The target is a type II toxin-antitoxin system HigB family toxin from Cyanophyceae.

Target sequence: MHLISVGKLIKAAAQYPNTVEIVKNFAKKVENSNWRNLIDVQADYPSAEAVGRFTVFNIKGNRYRLILAIDYESQVASFKYFLNHADYSKDEWKNDPHY

Starting nanobody, numbered sequentially along the chain: QVQLQESGGGLVAAGGSLRLSCAASGNTSNIFLMGWYRQAPGKERELVASISSDGKTIYADSVKGRFTISRDNAKNTVYLAMASLKPEDTAVYYCAAHVEVSGSGVSRYDEIDEYWGQGTQVTVSS

The predicted pose of the binder on its target:
Amino acid sequence: MHLISVGKLIKAAAQYPNTVEIVKNFAKKVENSNWRNLIDVQADYPSAEAVGRFTVFNIKGNRYRLILAIDYESQVASFKYFLNHADYSKDEWKNDPHY
Amino acid sequence: QVQLQESGGGLVAAGGSLRLSCAASGNTSNIFLMGWYRQAPGKERELVASISSDGKTIYADSVKGRFTISRDNAKNTVYLAMASLKPEDTAVYYCAAHVEVSGSGVSRYDEIDEYWGQGTQVTVSS
Repeated sequence: MHLISVGKLIKAAAQYPNTVEIVKNFAKKVENSNWRNLIDVQADYPSAEAVGRFTVFNIKGNRYRLILAIDYESQVASFKYFLNHADYSKDEWKNDPHY
Repeated sequence: QVQLQESGGGLVAAGGSLRLSCAASGNTSNIFLMGWYRQAPGKERELVASISSDGKTIYADSVKGRFTISRDNAKNTVYLAMASLKPEDTAVYYCAAHVEVSGSGVSRYDEIDEYWGQGTQVTVSS
């Protein structure tokens, strides 16, 4: 897939301790993947879930959430949010016009 | 705003070859991805091949080894070299460009705009 805004993803993750290498590896995995649907995503990331028009990934167990917009037709994934558990639970990211 | 013009479609015998061209014009500086899609009658549109601005390519499994996508950056043109054509390759082929633009509203991250050509018919006879 083509992952957009990788630099912004790394910068967002760097706000939190010990996240940058995990996120770099996540970005490489997405770039090397050909996910056709959520089932393919869940084969690689079993806890991934579709929430509205976004796909939510757990990072470092439940500590962080990484949120992508995935267009399976174009094979483009866009970074939207990287949030700790507390900020994710506020649901403010659901106000995104693309949610 | 980006305008896309496809060319190179036509009628070809099975086993034959075609080369499609897609010329981009307008605000082309922020195009990060160009690609070819196809739609056969009664079927959903599908990605055939795409190429990013840094040269990364993606191919549909059905065309790997037969089709090659390439880009001429000086001409803002993308090509699809199609070889060993089969009747199942018969479709309207569309060029698309993806442009990254500054985000607005609640999102602070960039948005993606899509631009599409008018399509060019490829017909492969048995």

All structures and outcomes here are computed predictions, and none has been measured in the lab.

## Variant 1: Asp110

Leucine in place of Asp110, in the binder's CDR3, is predicted to diminish binding. The aspartate forms a salt bridge with target Lys8, which leucine cannot make. The variant has no reliable bound structure, so blaming the lost charge pair is an inference. The starting design remains the reference, the design each new variant is built on and compared with.

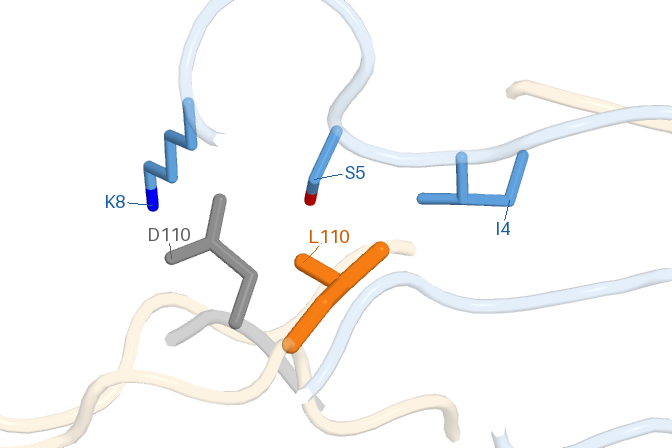
Leucine (orange) in place of Asp110 (gray), overlaid on the reference pose, with target Ile4, Ser5 and Lys8 in blue. Here and below, any dashes link polar atoms that lie close in one sampled model; only those that persist from model to model count as bonds in the text.

## Variant 2: Leu33

Asparagine in place of Leu33 in CDR1 is predicted to diminish binding sharply. The leucine rests against target His2, whereas the variant cannot be placed with confidence. Since the two side chains are close in size, the likely problem is a polar amide where a nonpolar surface meets the histidine.

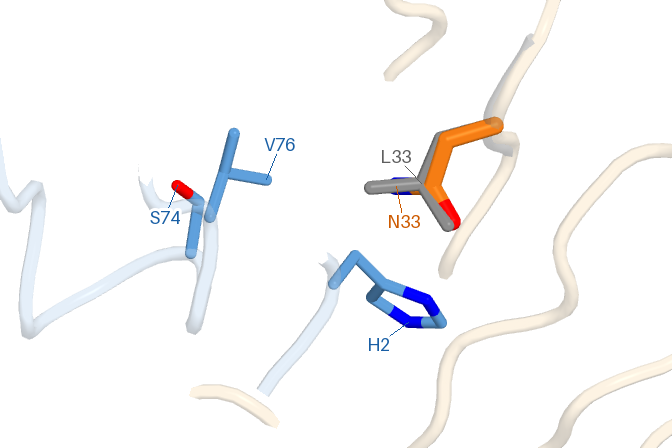
Asparagine in place of Leu33, overlaid on the reference pose near target His2, Ser74 and Val76.

## Variant 3: Ile58, Ser107 and Tyr109

This variant has leucine in place of Ile58, aspartate in place of Ser107 and leucine in place of Tyr109, and predicted binding is greatly diminished. In the reference, CDR2's Ile58 lies against target Met1 and His2. In CDR3, Ser107 grazes target Tyr81 and Asp96, while Tyr109 meets target Phe79 and Lys80. A new acid near Asp96 or the lost aromatic ring could hurt, but the pose is uncertain and the swaps cannot be separated.

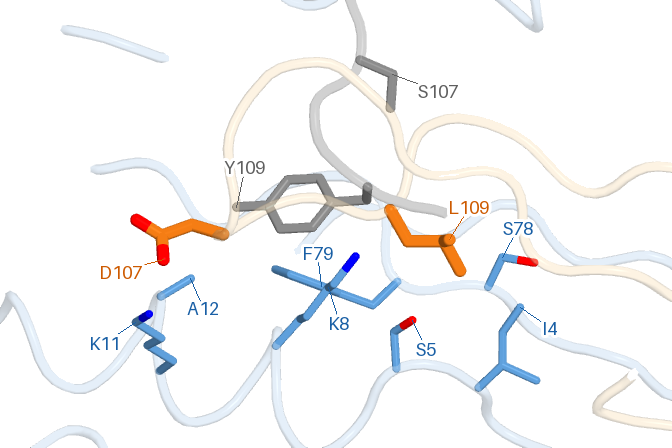
Leucine in place of Tyr109 and aspartate in place of Ser107, with target residues including Lys8, Ser78 and Phe79.

## Variant 4: Glu100

Valine in place of Glu100 in CDR3 is predicted to boost binding greatly. The glutamate's hydrogen bond to target Ser5 goes, and valine only brushes target Ile4. Elsewhere, however, binder Asp110 takes up a hydrogen bond to Ser5, and binder Tyr109 gains one to target Asp96. A compact, uncharged side chain may let the loop settle better beside the nonpolar Ile4. This variant becomes the reference.

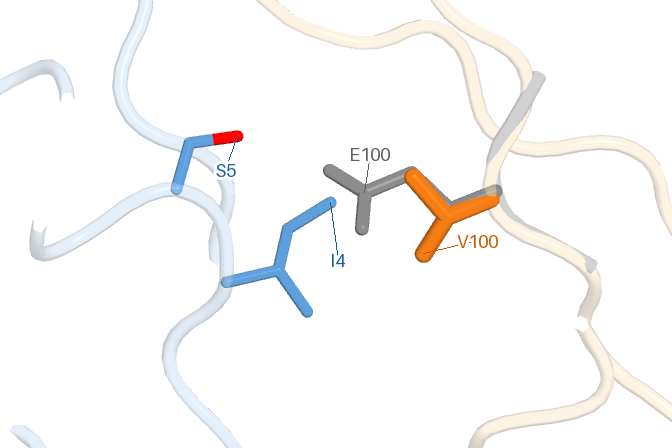
Valine in place of Glu100, with target Ile4 and Ser5.

## Variant 5: Leu33, Ile58 and Tyr109

Together, serine in place of Leu33, asparagine in place of Ile58 and histidine in place of Tyr109 are predicted to diminish binding severely. The two aliphatic residues cover target Met1 and His2 between them, and the tyrosine contacts target Lys80, Asp96 and His98. No dependable pose emerges. Making position 33 polar echoes variant 2 and may be enough to explain the loss, so little can be concluded about the other swaps.

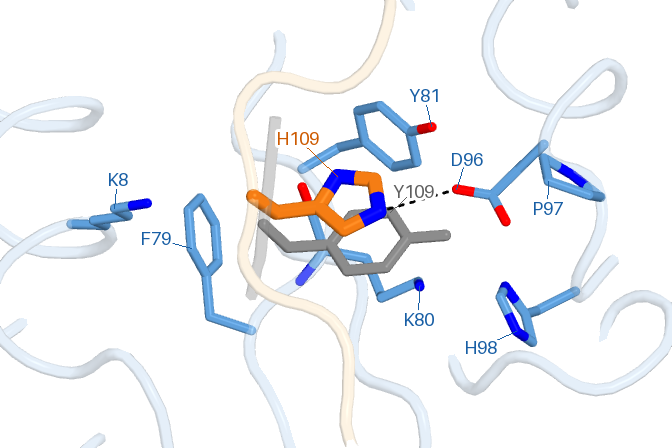
Histidine in place of Tyr109, with target residues including Lys80, Asp96 and His98.

## Variant 6: Ser52, Arg108 and Asp110

With leucine in place of Ser52, threonine in place of Arg108 and glutamate in place of Asp110, predicted binding diminishes steeply. In the reference, CDR2's Ser52 just reaches target His2, and CDR3's Arg108 skims target Lys8 and Tyr81. Binder Asp110 bonds to both Ser5 and Lys8 of the target. Leucine may crowd His2, and the longer acid may fit its partners poorly, but there is no trustworthy pose to confirm either idea.

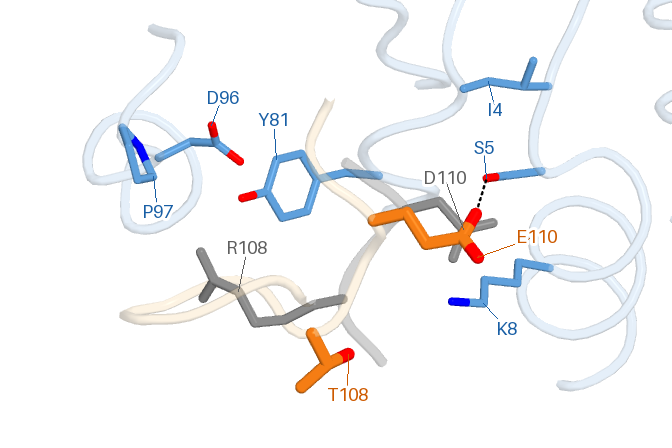
Glutamate in place of Asp110 and threonine in place of Arg108, with target residues including Ser5, Lys8 and Tyr81.

## Variant 7: Phe32 and Leu33

Aspartate in place of Phe32 and arginine in place of Leu33 are predicted to diminish binding by a wide margin. These CDR1 neighbours supply nonpolar contacts, Phe32 to target Ile4 and Val76, and Leu33 to target His2. The variant's position on the target is unresolved. Charged groups are costly to remove from water, which plausibly makes them a poor match for this patch.

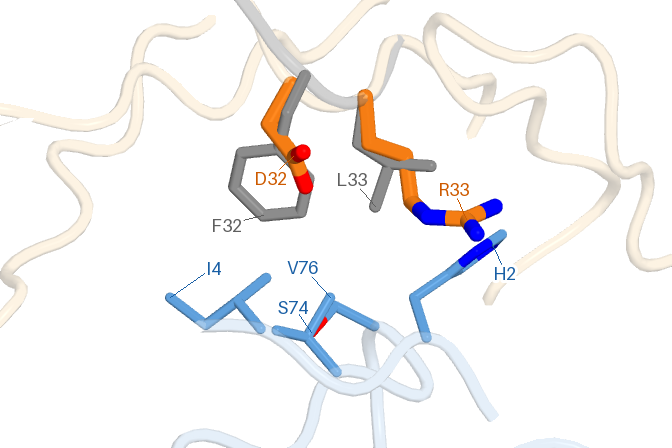
Aspartate in place of Phe32 and arginine in place of Leu33, overlaid on the reference pose by target His2, Ile4, Ser74 and Val76.

## Variant 8: Leu33 and Tyr109

Pairing valine in place of Leu33 with histidine in place of Tyr109 is predicted to boost binding. Valine preserves the nonpolar contact with target His2. Histidine keeps the hydrogen bond to target Asp96, adds others to the side chain and backbone of target Lys80, and leans on target Tyr81.

Binder Glu111 also gains a salt bridge to Lys80, while binder Phe32 and His98 pick up target Leu3 and Val76, respectively. The richer polar network may explain the gain, though neither swap is tested alone. Both enter the reference.

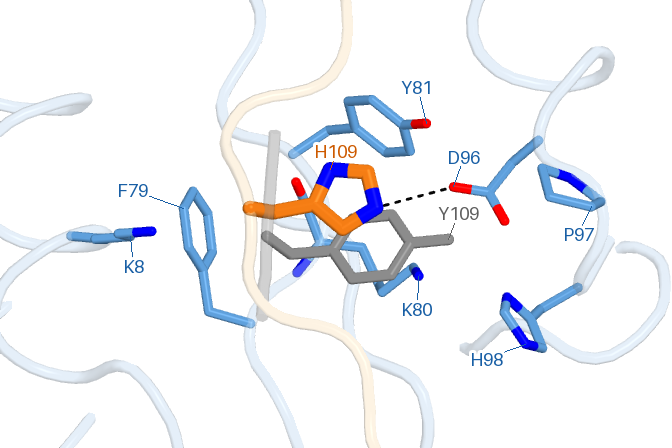
Histidine in place of Tyr109, with target residues including Lys80, Tyr81 and Asp96.

## Variant 9: Ser52 and Asp110

Alanine in place of Ser52, along with leucine in place of Asp110, diminishes predicted binding. Alanine sits against target His2. Leucine still touches target Lys8 but gives up the salt bridge and the hydrogen bond to target Ser5. Binder Arg108 and His109 also lose hydrogen bonds, to target Lys8 and Lys80 respectively. Given variant 1, the missing aspartate is the likelier cause.

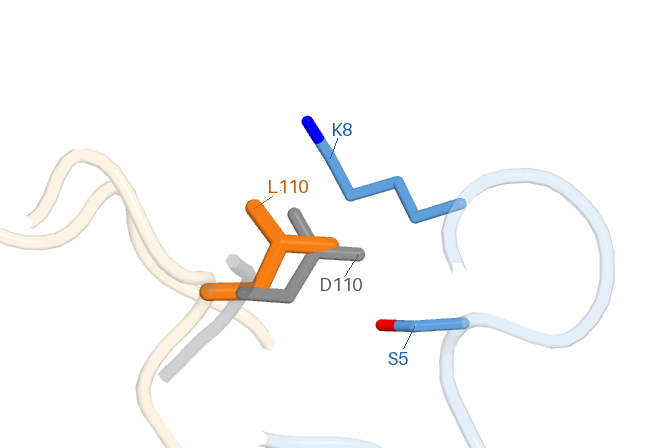
Leucine in place of Asp110, with target Ser5 and Lys8.

## Variant 10: Ile58 and His98

Valine in place of Ile58 and leucine in place of the binder's His98 are predicted to diminish binding. Valine retains target Met1 and His2 and adds Gln75, but the CDR3 leucine makes only faint contact with target Val76, where histidine packs. Binder Lys56 loses its contacts with Met1 and His2, and binder His109 loses a hydrogen bond to target Lys80. Either swap could be responsible, perhaps through these neighbouring losses.

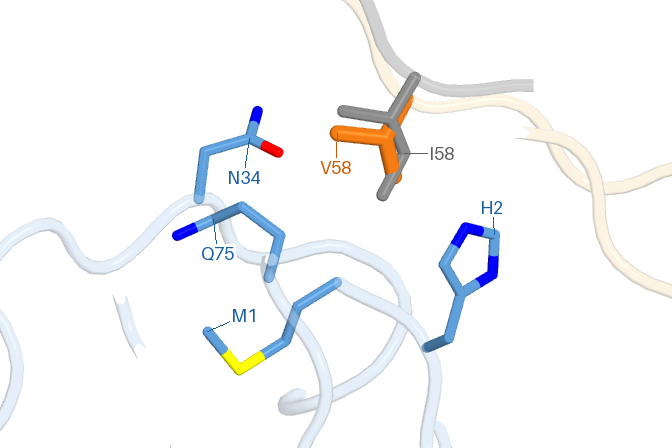
Valine in place of Ile58, with target Met1, His2, Asn34 and Gln75.

## Variant 11: Ile58

With lysine in place of Ile58, binding is predicted to diminish. The new side chain still lies along target Met1 and His2 and adds a hydrogen bond to the backbone of target Glu31. Nearby, binder Lys56 gains a salt bridge to Glu31 but loses its His2 contact and its hydrogen bonds to the Met1 and Glu31 backbones. The second lysine seems to displace the first, costing more than it adds.

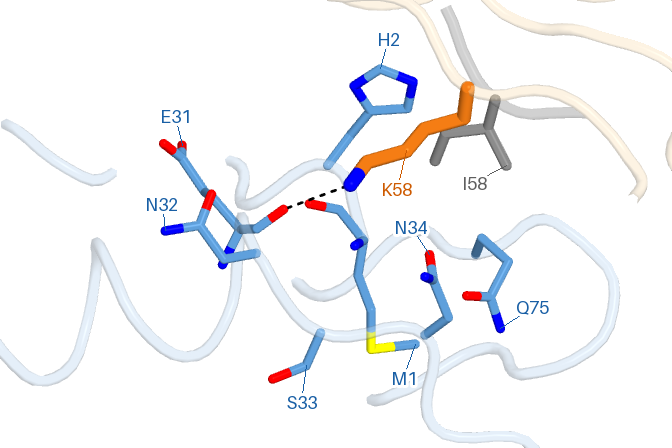
Lysine in place of Ile58, with target residues including Met1, His2 and Glu31.

## Variant 12: Phe32, Ser50 and His98

Here the binder carries leucine in place of Phe32, glutamine in place of Ser50 and tyrosine in place of His98, a set predicted to diminish binding drastically. In the reference, Phe32 meets target Leu3 and Ile4, CDR2's Ser50 hydrogen-bonds to target His2, and binder His98 rests on target Val76. The variant finds no convincing pose. Larger side chains at 50 and 98 may overfill the interface, but no one swap can be blamed.

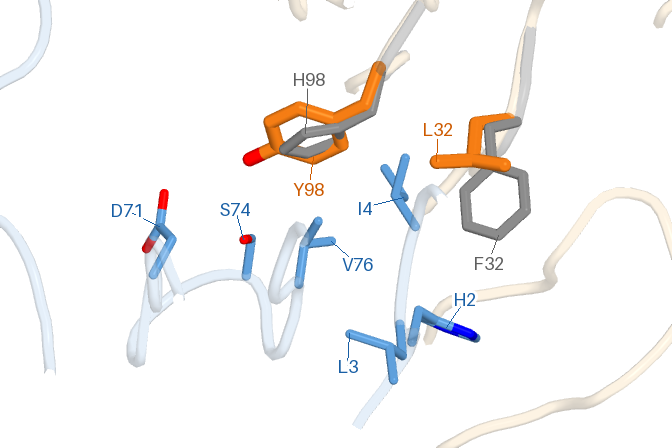
Leucine in place of Phe32 and tyrosine in place of binder His98, overlaid on the reference pose near target Leu3, Ile4 and Val76.

## Variant 13: Ser52 and Val100

Isoleucine in place of Ser52 plus serine in place of Val100 strongly diminishes predicted binding. Isoleucine makes fuller contact with target His2, yet binder Lys56 loses its hold on target Met1 and His2, and binder Phe32 leaves target Leu3. Serine scarcely reaches target Ile4, against which valine packs in the reference. Crowding at one site and lost nonpolar contact at the other may both contribute.

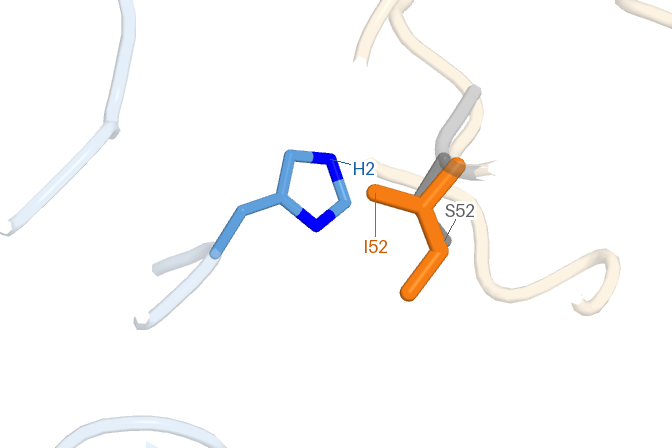
Isoleucine in place of Ser52, with target His2.

## Variant 14: Glu111

Asparagine in place of Glu111 in CDR3 leaves predicted binding about the same. Glutamate forms a salt bridge with target Lys80 and a hydrogen bond with target His98, but sits near the like-charged target Asp96. Asparagine hydrogen-bonds to both partners without carrying a charge, so the lost attraction and relieved repulsion may cancel. The reference keeps Glu111.

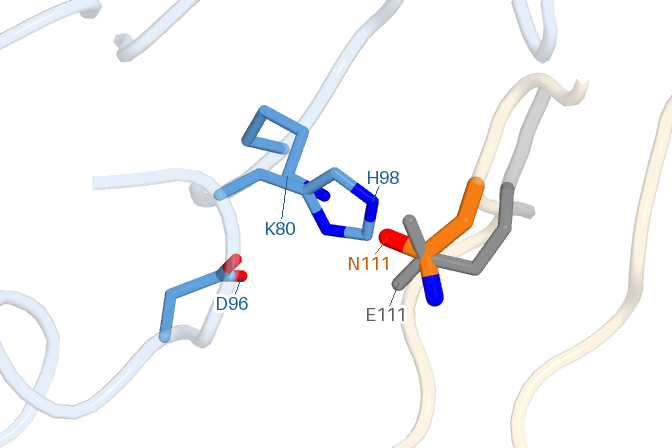
Asparagine in place of Glu111, with target Lys80, Asp96 and His98.

## Variant 15: Ser52 and Ile58

Combining glutamate in place of Ser52 with leucine in place of Ile58 is predicted to diminish binding. Glutamate gains packing and a hydrogen bond with target His2, and leucine maintains the contacts with target Met1 and His2. Meanwhile binder Lys56 slips off His2, binder Phe32 loses target Leu3, and binder His109 drops a hydrogen bond to target Lys80. The new bond apparently does not repay these disturbances.

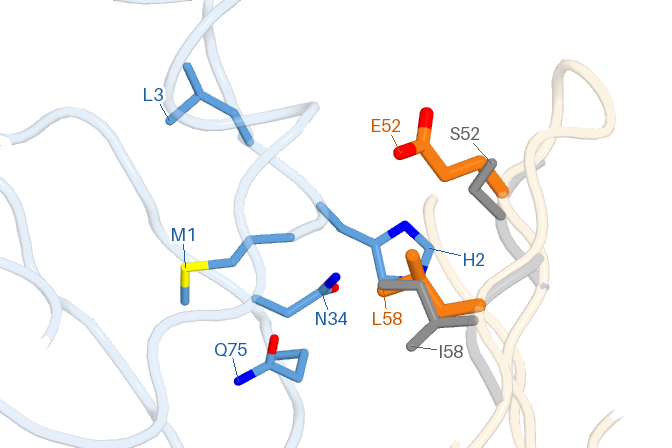
Leucine in place of Ile58 and glutamate in place of Ser52, with target residues including Met1, His2 and Leu3.

## Variant 16: Ser52

Phenylalanine in place of Ser52 is predicted to diminish binding heavily. Serine has only glancing contact with target His2, and the aromatic variant cannot be docked reliably. This lone swap is the clearest suggestion that position 52 has little room: light contact need not mean there is a cavity to fill.

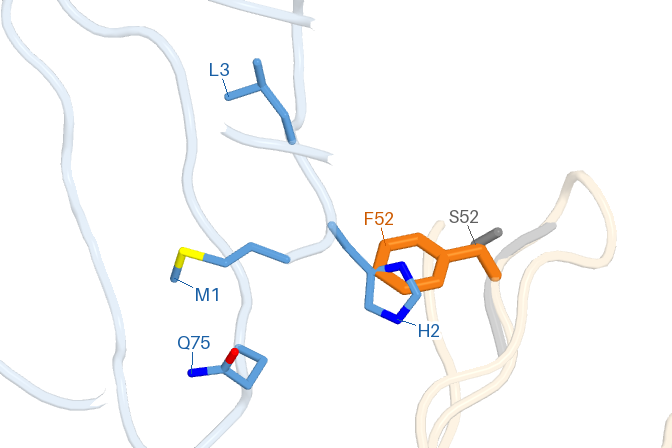
Phenylalanine in place of Ser52, overlaid on the reference pose with target Met1, His2, Leu3 and Gln75.

## Variant 17: Phe32, Gly103 and Glu114

Isoleucine in place of Phe32, proline in place of Gly103 and valine in place of Glu114 together boost predicted binding. Isoleucine holds on to target Ile4, though not Leu3. In CDR3, neither Pro103 nor Val114 makes a lasting target contact, but valine removes a negative charge near target Asp71, and proline may stiffen the loop. No new contact explains the gain, and the credit cannot be divided. All three swaps pass into the reference.

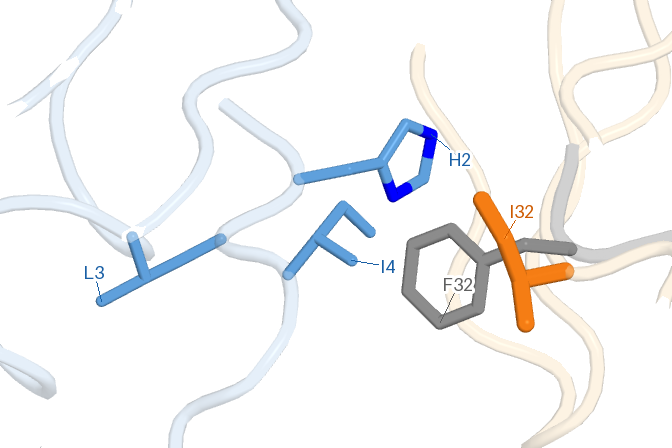
Isoleucine in place of Phe32, with target His2, Leu3 and Ile4.

## Variant 18: Ser50, Ile51 and Ser52

With asparagine in place of Ser50, glutamate in place of Ile51 and glycine in place of Ser52, predicted binding is essentially unchanged. Asparagine preserves the hydrogen bond to target His2 and adds one to the backbone of target Ser74. Positions 51 and 52 stay at the fringe of His2. CDR2 seems to tolerate swaps that keep that bond and leave position 52 small. These are not carried forward.

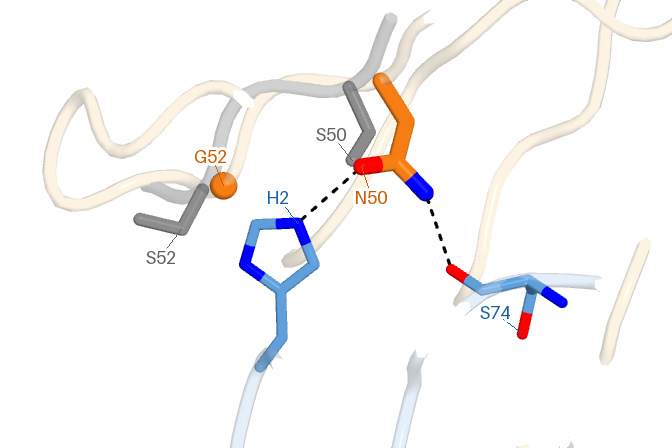
Asparagine in place of Ser50 and glycine in place of Ser52, with target His2 and Ser74.

## What the predictions favor

The best design overall is variant 17, which differs from the start by carrying Ile32, Val33, Val100, Pro103, His109 and Val114. Together these swaps are predicted to boost binding greatly.

Final sequence: QVQLQESGGGLVAAGGSLRLSCAASGNTSNIIVMGWYRQAPGKERELVASISSDGKTIYADSVKGRFTISRDNAKNTVYLAMASLKPEDTAVYYCAAHVVVSPSGVSRHDEIDVYWGQGTQVTVSS

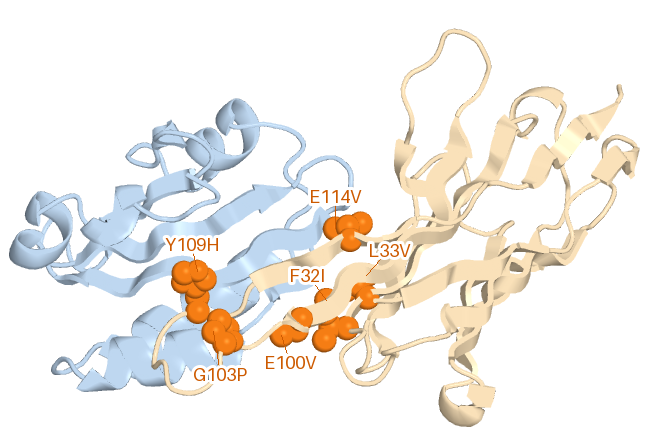
The whole final complex, with the target pale blue, the binder pale orange and side chains that differ from the start as orange spheres.

Around the target's Met1, His2 and Ile4, the predictions favor compact nonpolar side chains: binder Ile32, Val33, Ile58, Val100 and Ile112. Valine in place of Glu100 is the only gain traced to a single swap. Target His2 also appears to suit a modest-sized hydrogen-bonding partner at binder position 50 and a small residue at 52, with binder Lys56 free to reach the target backbone at Met1 and Glu31.

The rest of CDR3's interface is more polar. The favored arrangement has binder Asp110 against target Ser5 and Lys8, and binder His109 along target Phe79 to Tyr81. Either glutamate or asparagine serves at 111, and binder His98 covers target Val76. Framework residues Tyr37, Arg45 and Leu47 contact target Ser74, Glu73 and Gln75, respectively, although no variant probes them.

The predictions argue against polar or charged residues at 32 and 33, bulk at 52, lysine at 58 and loss of the aspartate at 110. An acid near target Asp71 may also be best avoided. Above all, a new contact appears to be worth little if it disturbs those its neighbours already make.